# Designing a minibinder against a DUF2007 domain-containing protein

The target is a DUF2007 domain-containing protein from Flavobacteriaceae.

Target sequence: MESSKFVLYTADNKYVVEYLLKQLILSDSITEALIFDNHEIAIGFRKMLATDCQLQCSINTYIE

Starting binder sequence: MKSFREEIREELEELLEMLKKRVESPYKMEMVEEIISEALGASPREAYRLVLLLKALVYDLLNEEIREKFEKIFEIIEKEMQ

Computed backbone of the complex, before any changes:
Amino acid sequence: MESSKFVLYTADNKYVVEYLLKQLILSDSITEALIFDNHEIAIGFRKMLATDCQLQCSINTYIE
Amino acid sequence: MKSFREEIREELEELLEMLKKRVESPYKMEMVEEIISEALGASPREAYRLVLLLKALVYDLLNEEIREKFEKIFEIIEKEMQ
Repeated sequence: MESSKFVLYTADNKYVVEYLLKQLILSDSITEALIFDNHEIAIGFRKMLATDCQLQCSINTYIE
Repeated sequence: MKSFREEIREELEELLEMLKKRVESPYKMEMVEEIISEALGASPREAYRLVLLLKALVYDLLNEEIREKFEKIFEIIEKEMQ
């Protein structure tokens, strides 16, 4: 019944932590990951990172 | 001289009107309105994050005019963050 949450994950086994002021922060730790409540927002963020940073991400369901 | 709150409110309200013309889904429009409402009262850093999430939400609808509006909003917030 819980709404799904999502994180962005890279091929280098990193999670997207923050993208602020055009600076991208990645981490090995999912606990630091930027969590999205909305799949459509996660999709748009993925597209934005692909365009702005040339970074390809997958969108993974996050389970606390 | 306009304060940060006045300047950002003006720009976010203009952005909202631009998005109303293009967003067709009532559910997406509700999210747009919620994000903008939250950004109006947020700290500069949180407002930056909210506007970035908004850009992601409407990414497929961006045209030149809307992109320029987003860039102007980011500039206003960045100036306040310094």

All structures and binding effects described here are predicted by computation; none is measured in the laboratory.

## Trial 1: L52A

The starting design is the first reference, the running best against which a trial is compared. L52A shortens Leu52, in binder helix 3, which rests against target Tyr19, Phe45 and Met48. Predicted binding is much weaker, and the variant cannot be placed reliably on the target. Leucine probably fills the space among these hydrophobic side chains, which alanine's methyl group is too short to do.

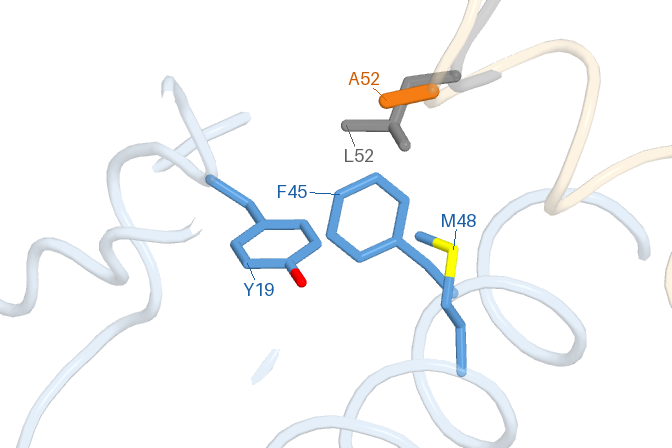
L52A beside target Tyr19, Phe45 and Met48, with the old side chain in gray, the new one in orange and target residues in blue. Each close-up shows one of several predicted models, with close polar atoms joined by dashes; a bond that most other predictions lack is treated as absent in the text.

## Trial 2: A56Y

A56Y puts an aromatic ring one turn further along helix 3, where binder Ala56 meets target Ile41, Gly44 and Phe45. Predicted affinity decreases sharply, and no dependable bound arrangement emerges. Glycine has no side chain, so the two helices can approach closely here, and tyrosine likely forces them apart.

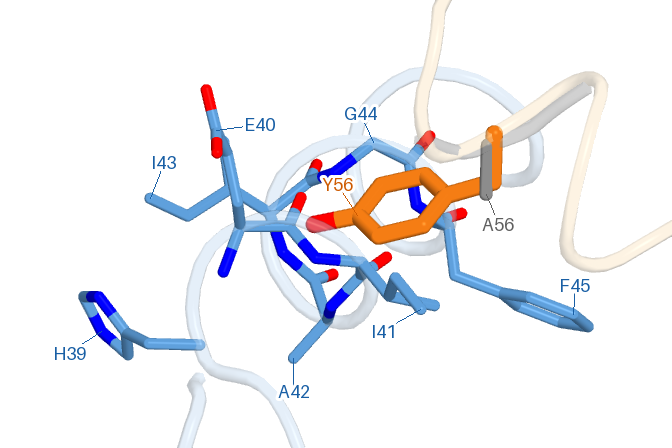
A56Y laid onto the reference pose, with target residues His39 to Phe45.

## Trial 3: R45F, R49Y and E78Y

Aromatic residues replace three charged ones. Binder Arg45 and Arg49, in helix 3, form salt bridges with target Glu18, and Arg45 also touches target Leu20. Binder Glu78, in helix 4, lies against target Leu21.

The variant is expected to be a weaker binder. Its new rings at 45, 49 and 78 touch target Leu20, Leu34 and Leu21 respectively, but the salt bridges are gone. The nonpolar contact may not make up for the lost charge pairing.

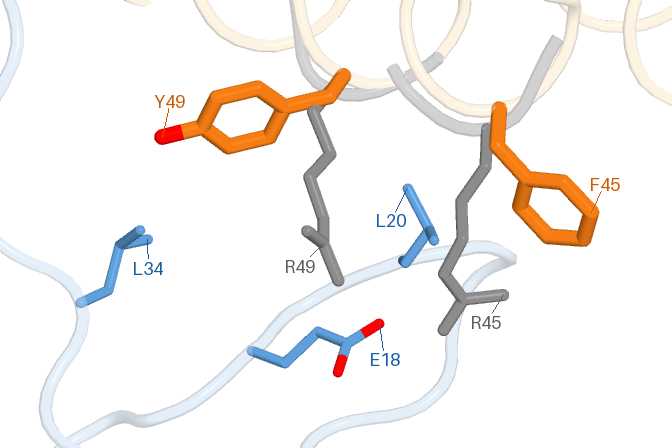
R45F and R49Y near target Glu18, Leu20 and Leu34.

## Trial 4: Y48V, R49V and K55S

Three helix 3 side chains become smaller. Binder Tyr48 covers target Leu20 and Leu21 and hydrogen-bonds to the Leu21 backbone, Arg49 pairs with target Glu18, and Lys55 leans on target Met48.

Predicted binding is far weaker, with no trustworthy complex to inspect. Trimming all three probably removes too much contact surface, and valine and serine suit a helix less well, but the effects cannot be separated.

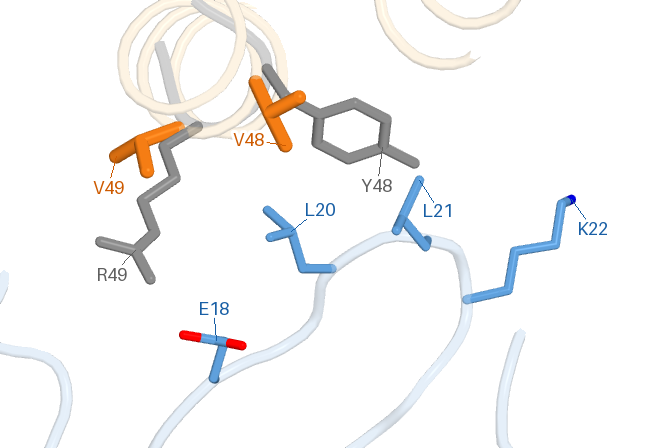
Y48V and R49V laid onto the reference pose, with target Glu18, Leu20, Leu21 and Lys22.

## Trial 5: K28M

K28M removes the charge of Lys28, in binder helix 2, which forms a salt bridge with target Glu40. Predicted affinity is essentially unchanged, and the reference stays. Methionine makes no lasting contact with the target, which suggests that the bridge adds little, perhaps because water satisfies both charges almost as well.

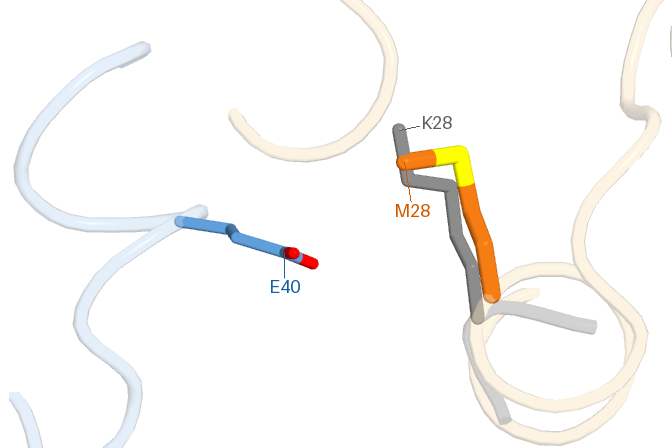
K28M beside target Glu40.

## Trial 6: R45K, Y48R and E78L

These substitutions affect binder Arg45, which contacts target Glu18 and Leu20; Tyr48, which spans target Leu20 and Leu21; and Glu78, which also touches Leu21. The result is a large decrease in predicted affinity.

Binder Lys45 has no stable partner, Arg48 bridges to target Glu18 and touches Leu20, and Leu78 meets both target leucines. The tyrosine's hydrogen bond to the target backbone disappears. Binder Leu52, Leu53 and Ala56 also lose some hydrophobic contact while Met31 and Tyr59 gain interactions, suggesting that the binder shifts into a poorer central fit.

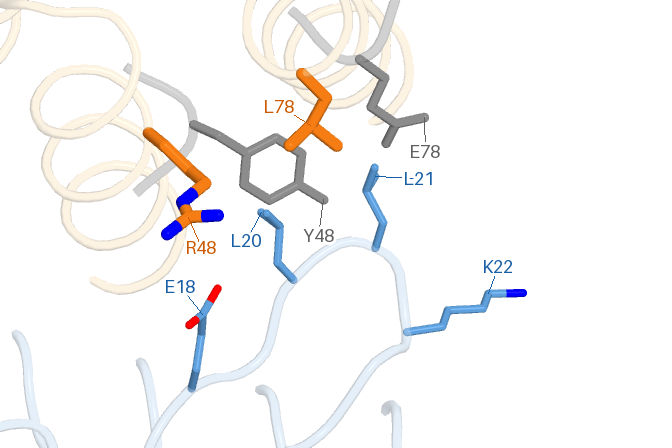
Y48R and E78L with target Glu18, Leu20, Leu21 and Lys22.

## Trial 7: Y48F, L53D and A56Y

Y48F removes the hydroxyl that bonds to the backbone of target Leu21. L53D places a charge where leucine touches target Phe36, Ile41 and Phe45, and A56Y again enlarges the residue facing target Gly44.

Predicted binding is much weaker, and the binder's position is uncertain. A56Y alone has a similar effect in trial 2, so little can be learned about the other two, although burying an aspartate among nonpolar groups is generally costly.

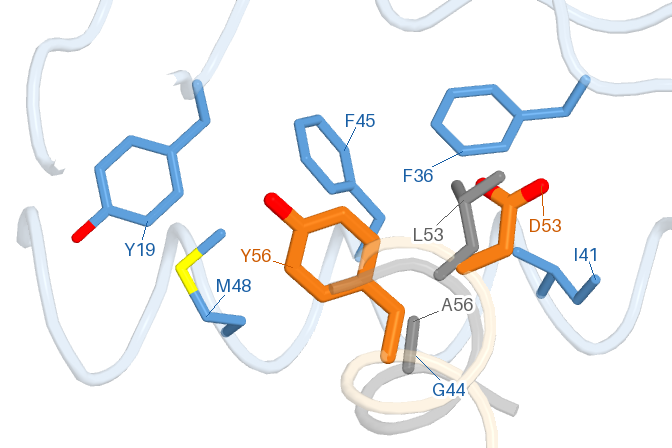
A56Y and L53D with target Tyr19, Phe36, Ile41, Gly44, Phe45 and Met48.

## Trial 8: M31E

M31E puts an acid in helix 2, where binder Met31 rests against target Asn38. Predicted affinity increases, and the variant becomes the reference. Binder Glu31 hydrogen-bonds to Asn38, a polar match that may explain the gain even though binder Leu53 loses touch with target Ile41.

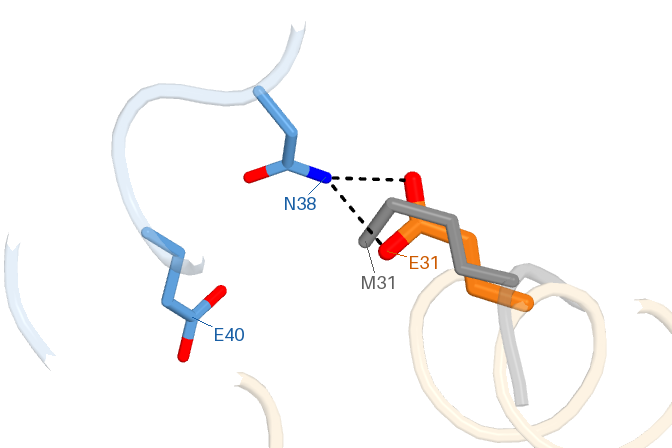
M31E near target Asn38 and Glu40.

## Trial 9: E31W, Y59W and D60E

E31W replaces the glutamate bonded to target Asn38. In helix 3, Y59W enlarges a ring that lies on target Lys47 and Met48 and hydrogen-bonds to Thr51, while D60E lengthens the acid paired with Lys47.

This design is expected to be a stronger binder, and all three substitutions enter the reference. Binder Trp31 covers target Asp37, Asn38 and Ile41; Trp59 lies across target Lys47, Met48 and Thr51; and Glu60 keeps the salt bridge. Binder Leu53 also gains contact with target Phe36 and Ile41. The broad indole rings plausibly bury more surface, though this trial isolates neither.

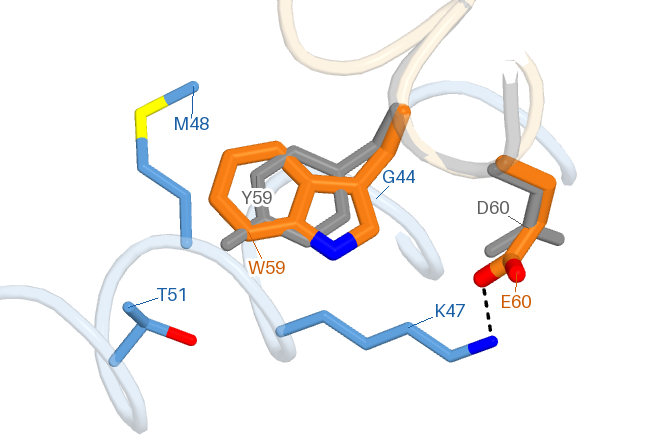
Y59W and D60E with target Gly44, Lys47, Met48 and Thr51.

## Trial 10: W31Y

W31Y swaps the binder tryptophan lying over target Asp37, Asn38 and Ile41 for a smaller aromatic. Predicted binding is weaker. Tyr31 only grazes Asn38, and binder Leu53 again parts from target Ile41. The larger ring system seems to give a reach across this patch that tyrosine lacks.

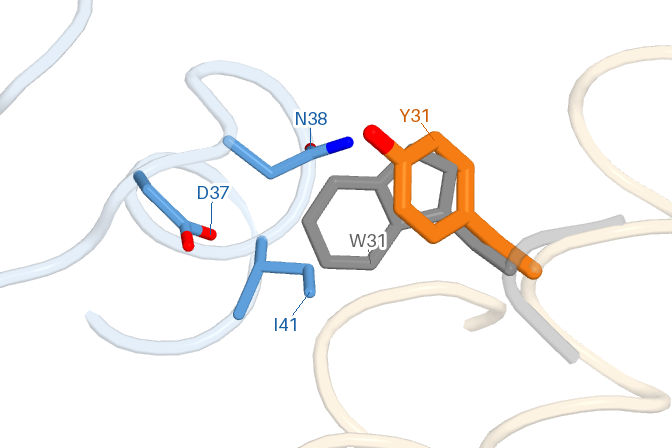
W31Y beside target Asp37, Asn38 and Ile41.

## Trial 11: K55L

K55L puts leucine in place of binder Lys55, whose side chain runs along target Met48. Predicted affinity decreases. Leucine still touches Met48, so the contacts do not explain the loss; a more hydrophobic residue is not automatically a better neighbour for methionine.

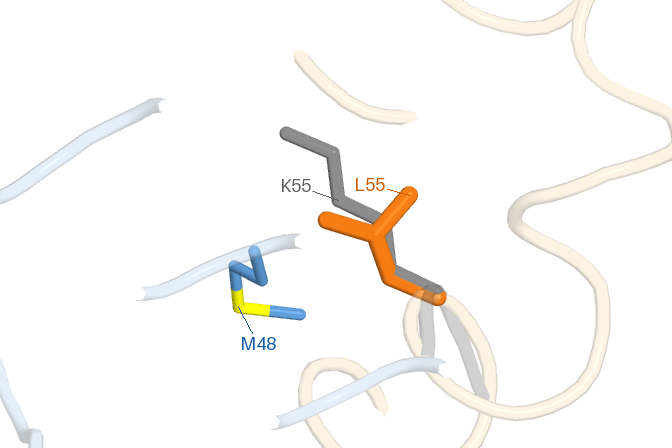
K55L next to target Met48.

## Trial 12: E60K

E60K reverses the charge of binder Glu60, the salt-bridge partner of target Lys47. The variant is expected to be a much weaker binder. The bridge is lost, and Lys60 merely brushes target Glu40. Binder Trp59 also slides from target Met48 and Thr51 toward Ile43 and Gly44. Repulsion from Lys47 probably unsettles this end of helix 3.

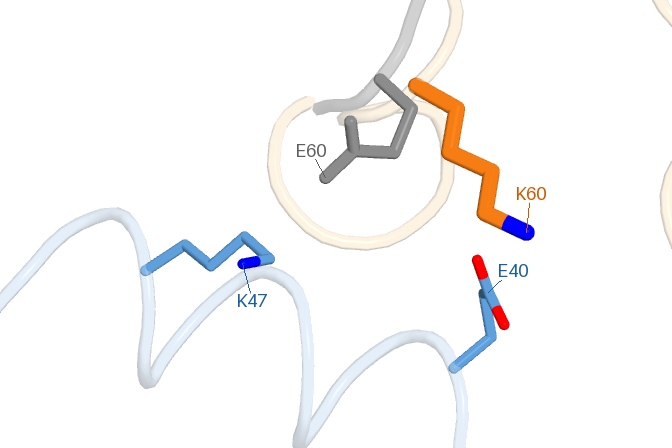
E60K with target Glu40 and Lys47.

## Trial 13: K28F, L52Q and K55R

K28F replaces the lysine paired with target Glu40, L52Q puts a polar side chain where leucine touches target Tyr19 and Met48, and K55R changes another neighbour of Met48. Predicted binding is far weaker.

Binder Phe28 rests on Glu40, and Arg55 keeps Met48 while adding a salt bridge to target Asp52. Binder Gln52 sits among target Tyr19, Phe45 and Met48, bonding to the Tyr19 backbone, while binder Ala56 loses target Ile41. The cost of burying a polar amide may outweigh the new bonds. That fits the sensitivity of position 52 in trial 1, but the other substitutions could contribute.

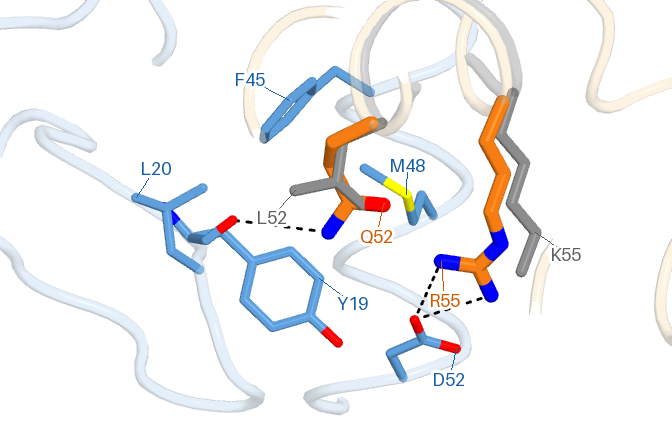
L52Q and K55R with target Tyr19, Leu20, Phe45, Met48 and Asp52.

## Trial 14: K28R, R49K and A56L

Two substitutions preserve charge, at binder Lys28, which pairs with target Glu40, and Arg49, which now only skims target Glu18 and Leu20. The third enlarges binder Ala56, opposite target Ile41, Gly44 and Phe45.

Predicted affinity decreases greatly, and no reliable binding mode is found. A56L is the likeliest cause, since leucine would crowd the same narrow space as tyrosine, though it is not tested alone.

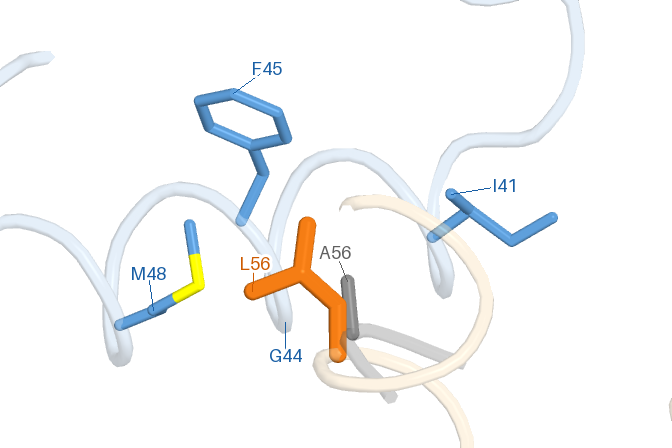
A56L with target Ile41, Gly44, Phe45 and Met48.

## Trial 15: L53W, A56S and W59M

All three substitutions lie in binder helix 3. Leu53 touches target Phe36, Ile41 and Phe45; Ala56 faces target Ile41, Gly44 and Phe45; and Trp59 covers target Lys47, Met48 and Thr51. Together they make predicted binding much weaker.

Binder Trp53 additionally reaches target Leu34, and Ser56 hydrogen-bonds to the backbone of target Phe45. Binder Met59 trades target Thr51 for Gly44, and Lys55 leaves target Met48. Crowding at the centre, a buried hydroxyl or the loss of the ring at 59 could each be responsible.

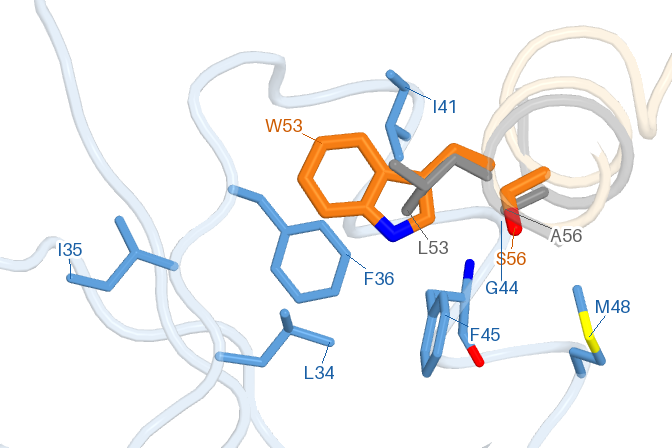
A56S and L53W among target Leu34, Phe36, Ile41, Gly44 and Phe45.

## Trial 16: W59F

W59F reduces the size of the binder ring that spans target Lys47, Met48 and Thr51. A weaker binder is expected. Phe59 keeps Lys47 and Met48 but falls short of Thr51, which both tryptophan and tyrosine reach. That missing contact is a plausible reason.

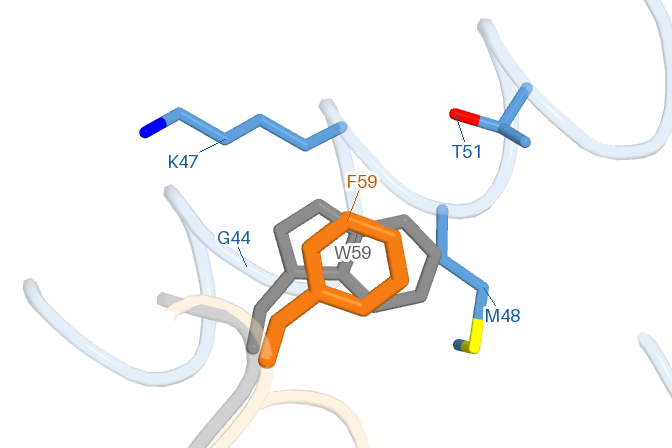
W59F beside target Gly44, Lys47, Met48 and Thr51.

## Trial 17: R49K, E60D and E78G

R49K changes a residue in light contact with target Glu18 and Leu20. E60D restores the original acid opposite target Lys47, and E78G removes the side chain lying against target Leu21.

Predicted binding is stronger, and the reference takes all three. Binder Lys49 remains at the fringe of Glu18 and Leu20, Asp60 keeps the salt bridge, and Gly78 hardly meets Leu21. These contacts offer no clear explanation, and no single substitution can be credited.

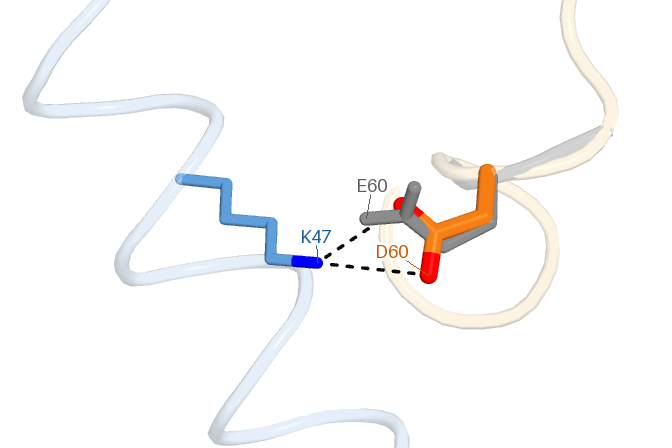
E60D opposite target Lys47.

## Trial 18: R45M, K55I and W59Y

R45M removes the charge of the arginine that contacts target Glu18 and Leu20. K55I places a branched side chain beside target Met48, and W59Y returns tyrosine to the site over target Lys47, Met48 and Thr51. Predicted affinity decreases steeply.

Binder Met45 keeps Leu20 but loses the salt bridge, Ile55 scarcely reaches Met48, and Tyr59 recovers its starting contacts. Binder Leu53 and Met81 also separate from target Phe36 and Leu21 respectively. Several losses along the interface probably add up.

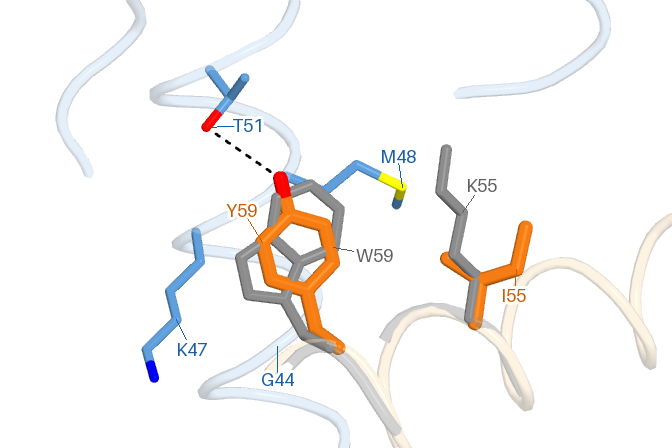
W59Y and K55I with target Gly44, Lys47, Met48 and Thr51.

## Final design

The best design is that of trial 17. It differs from the start by M31W, R49K, Y59W and E78G, is expected to be a much stronger binder, and has a confidently predicted interface.

Final binder sequence: MKSFREEIREELEELLEMLKKRVESPYKMEWVEEIISEALGASPREAYKLVLLLKALVWDLLNEEIREKFEKIFEIIGKEMQ

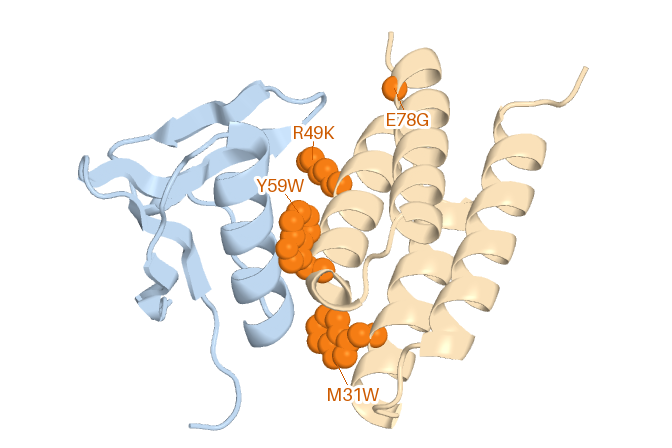
The final complex, with the target in pale blue, the binder in pale orange and the side chains that differ from the start as orange spheres.

## What this target wants from a binder

The predictions favor a helix fitted closely against target Ile41, Gly44, Phe45 and Met48. At its centre, binder position 52 calls for a hydrophobic side chain such as leucine, and position 56 for one as small as alanine. On the flanks, tryptophan is the preferred aromatic, at 31 over target Asn38 and Ile41 and at 59 over target Lys47, Met48 and Thr51. Position 60 favors an acid, aspartate or glutamate, to pair with target Lys47, and position 55 favors lysine over leucine.

Binder Arg45 by target Glu18, Tyr48 on target Leu20 and Leu21, and Leu53 on target Phe36, Ile41 and Phe45 also seem worth keeping, although they are changed only in combinations. The salt bridge from binder Lys28 appears dispensable.

The predictions argue against bulk at 56, a cavity at 52, positive charge at 60 and smaller rings at 31 or 59. With less certainty, they also disfavor polar groups at 52, 53 and 56, even where these add a hydrogen bond.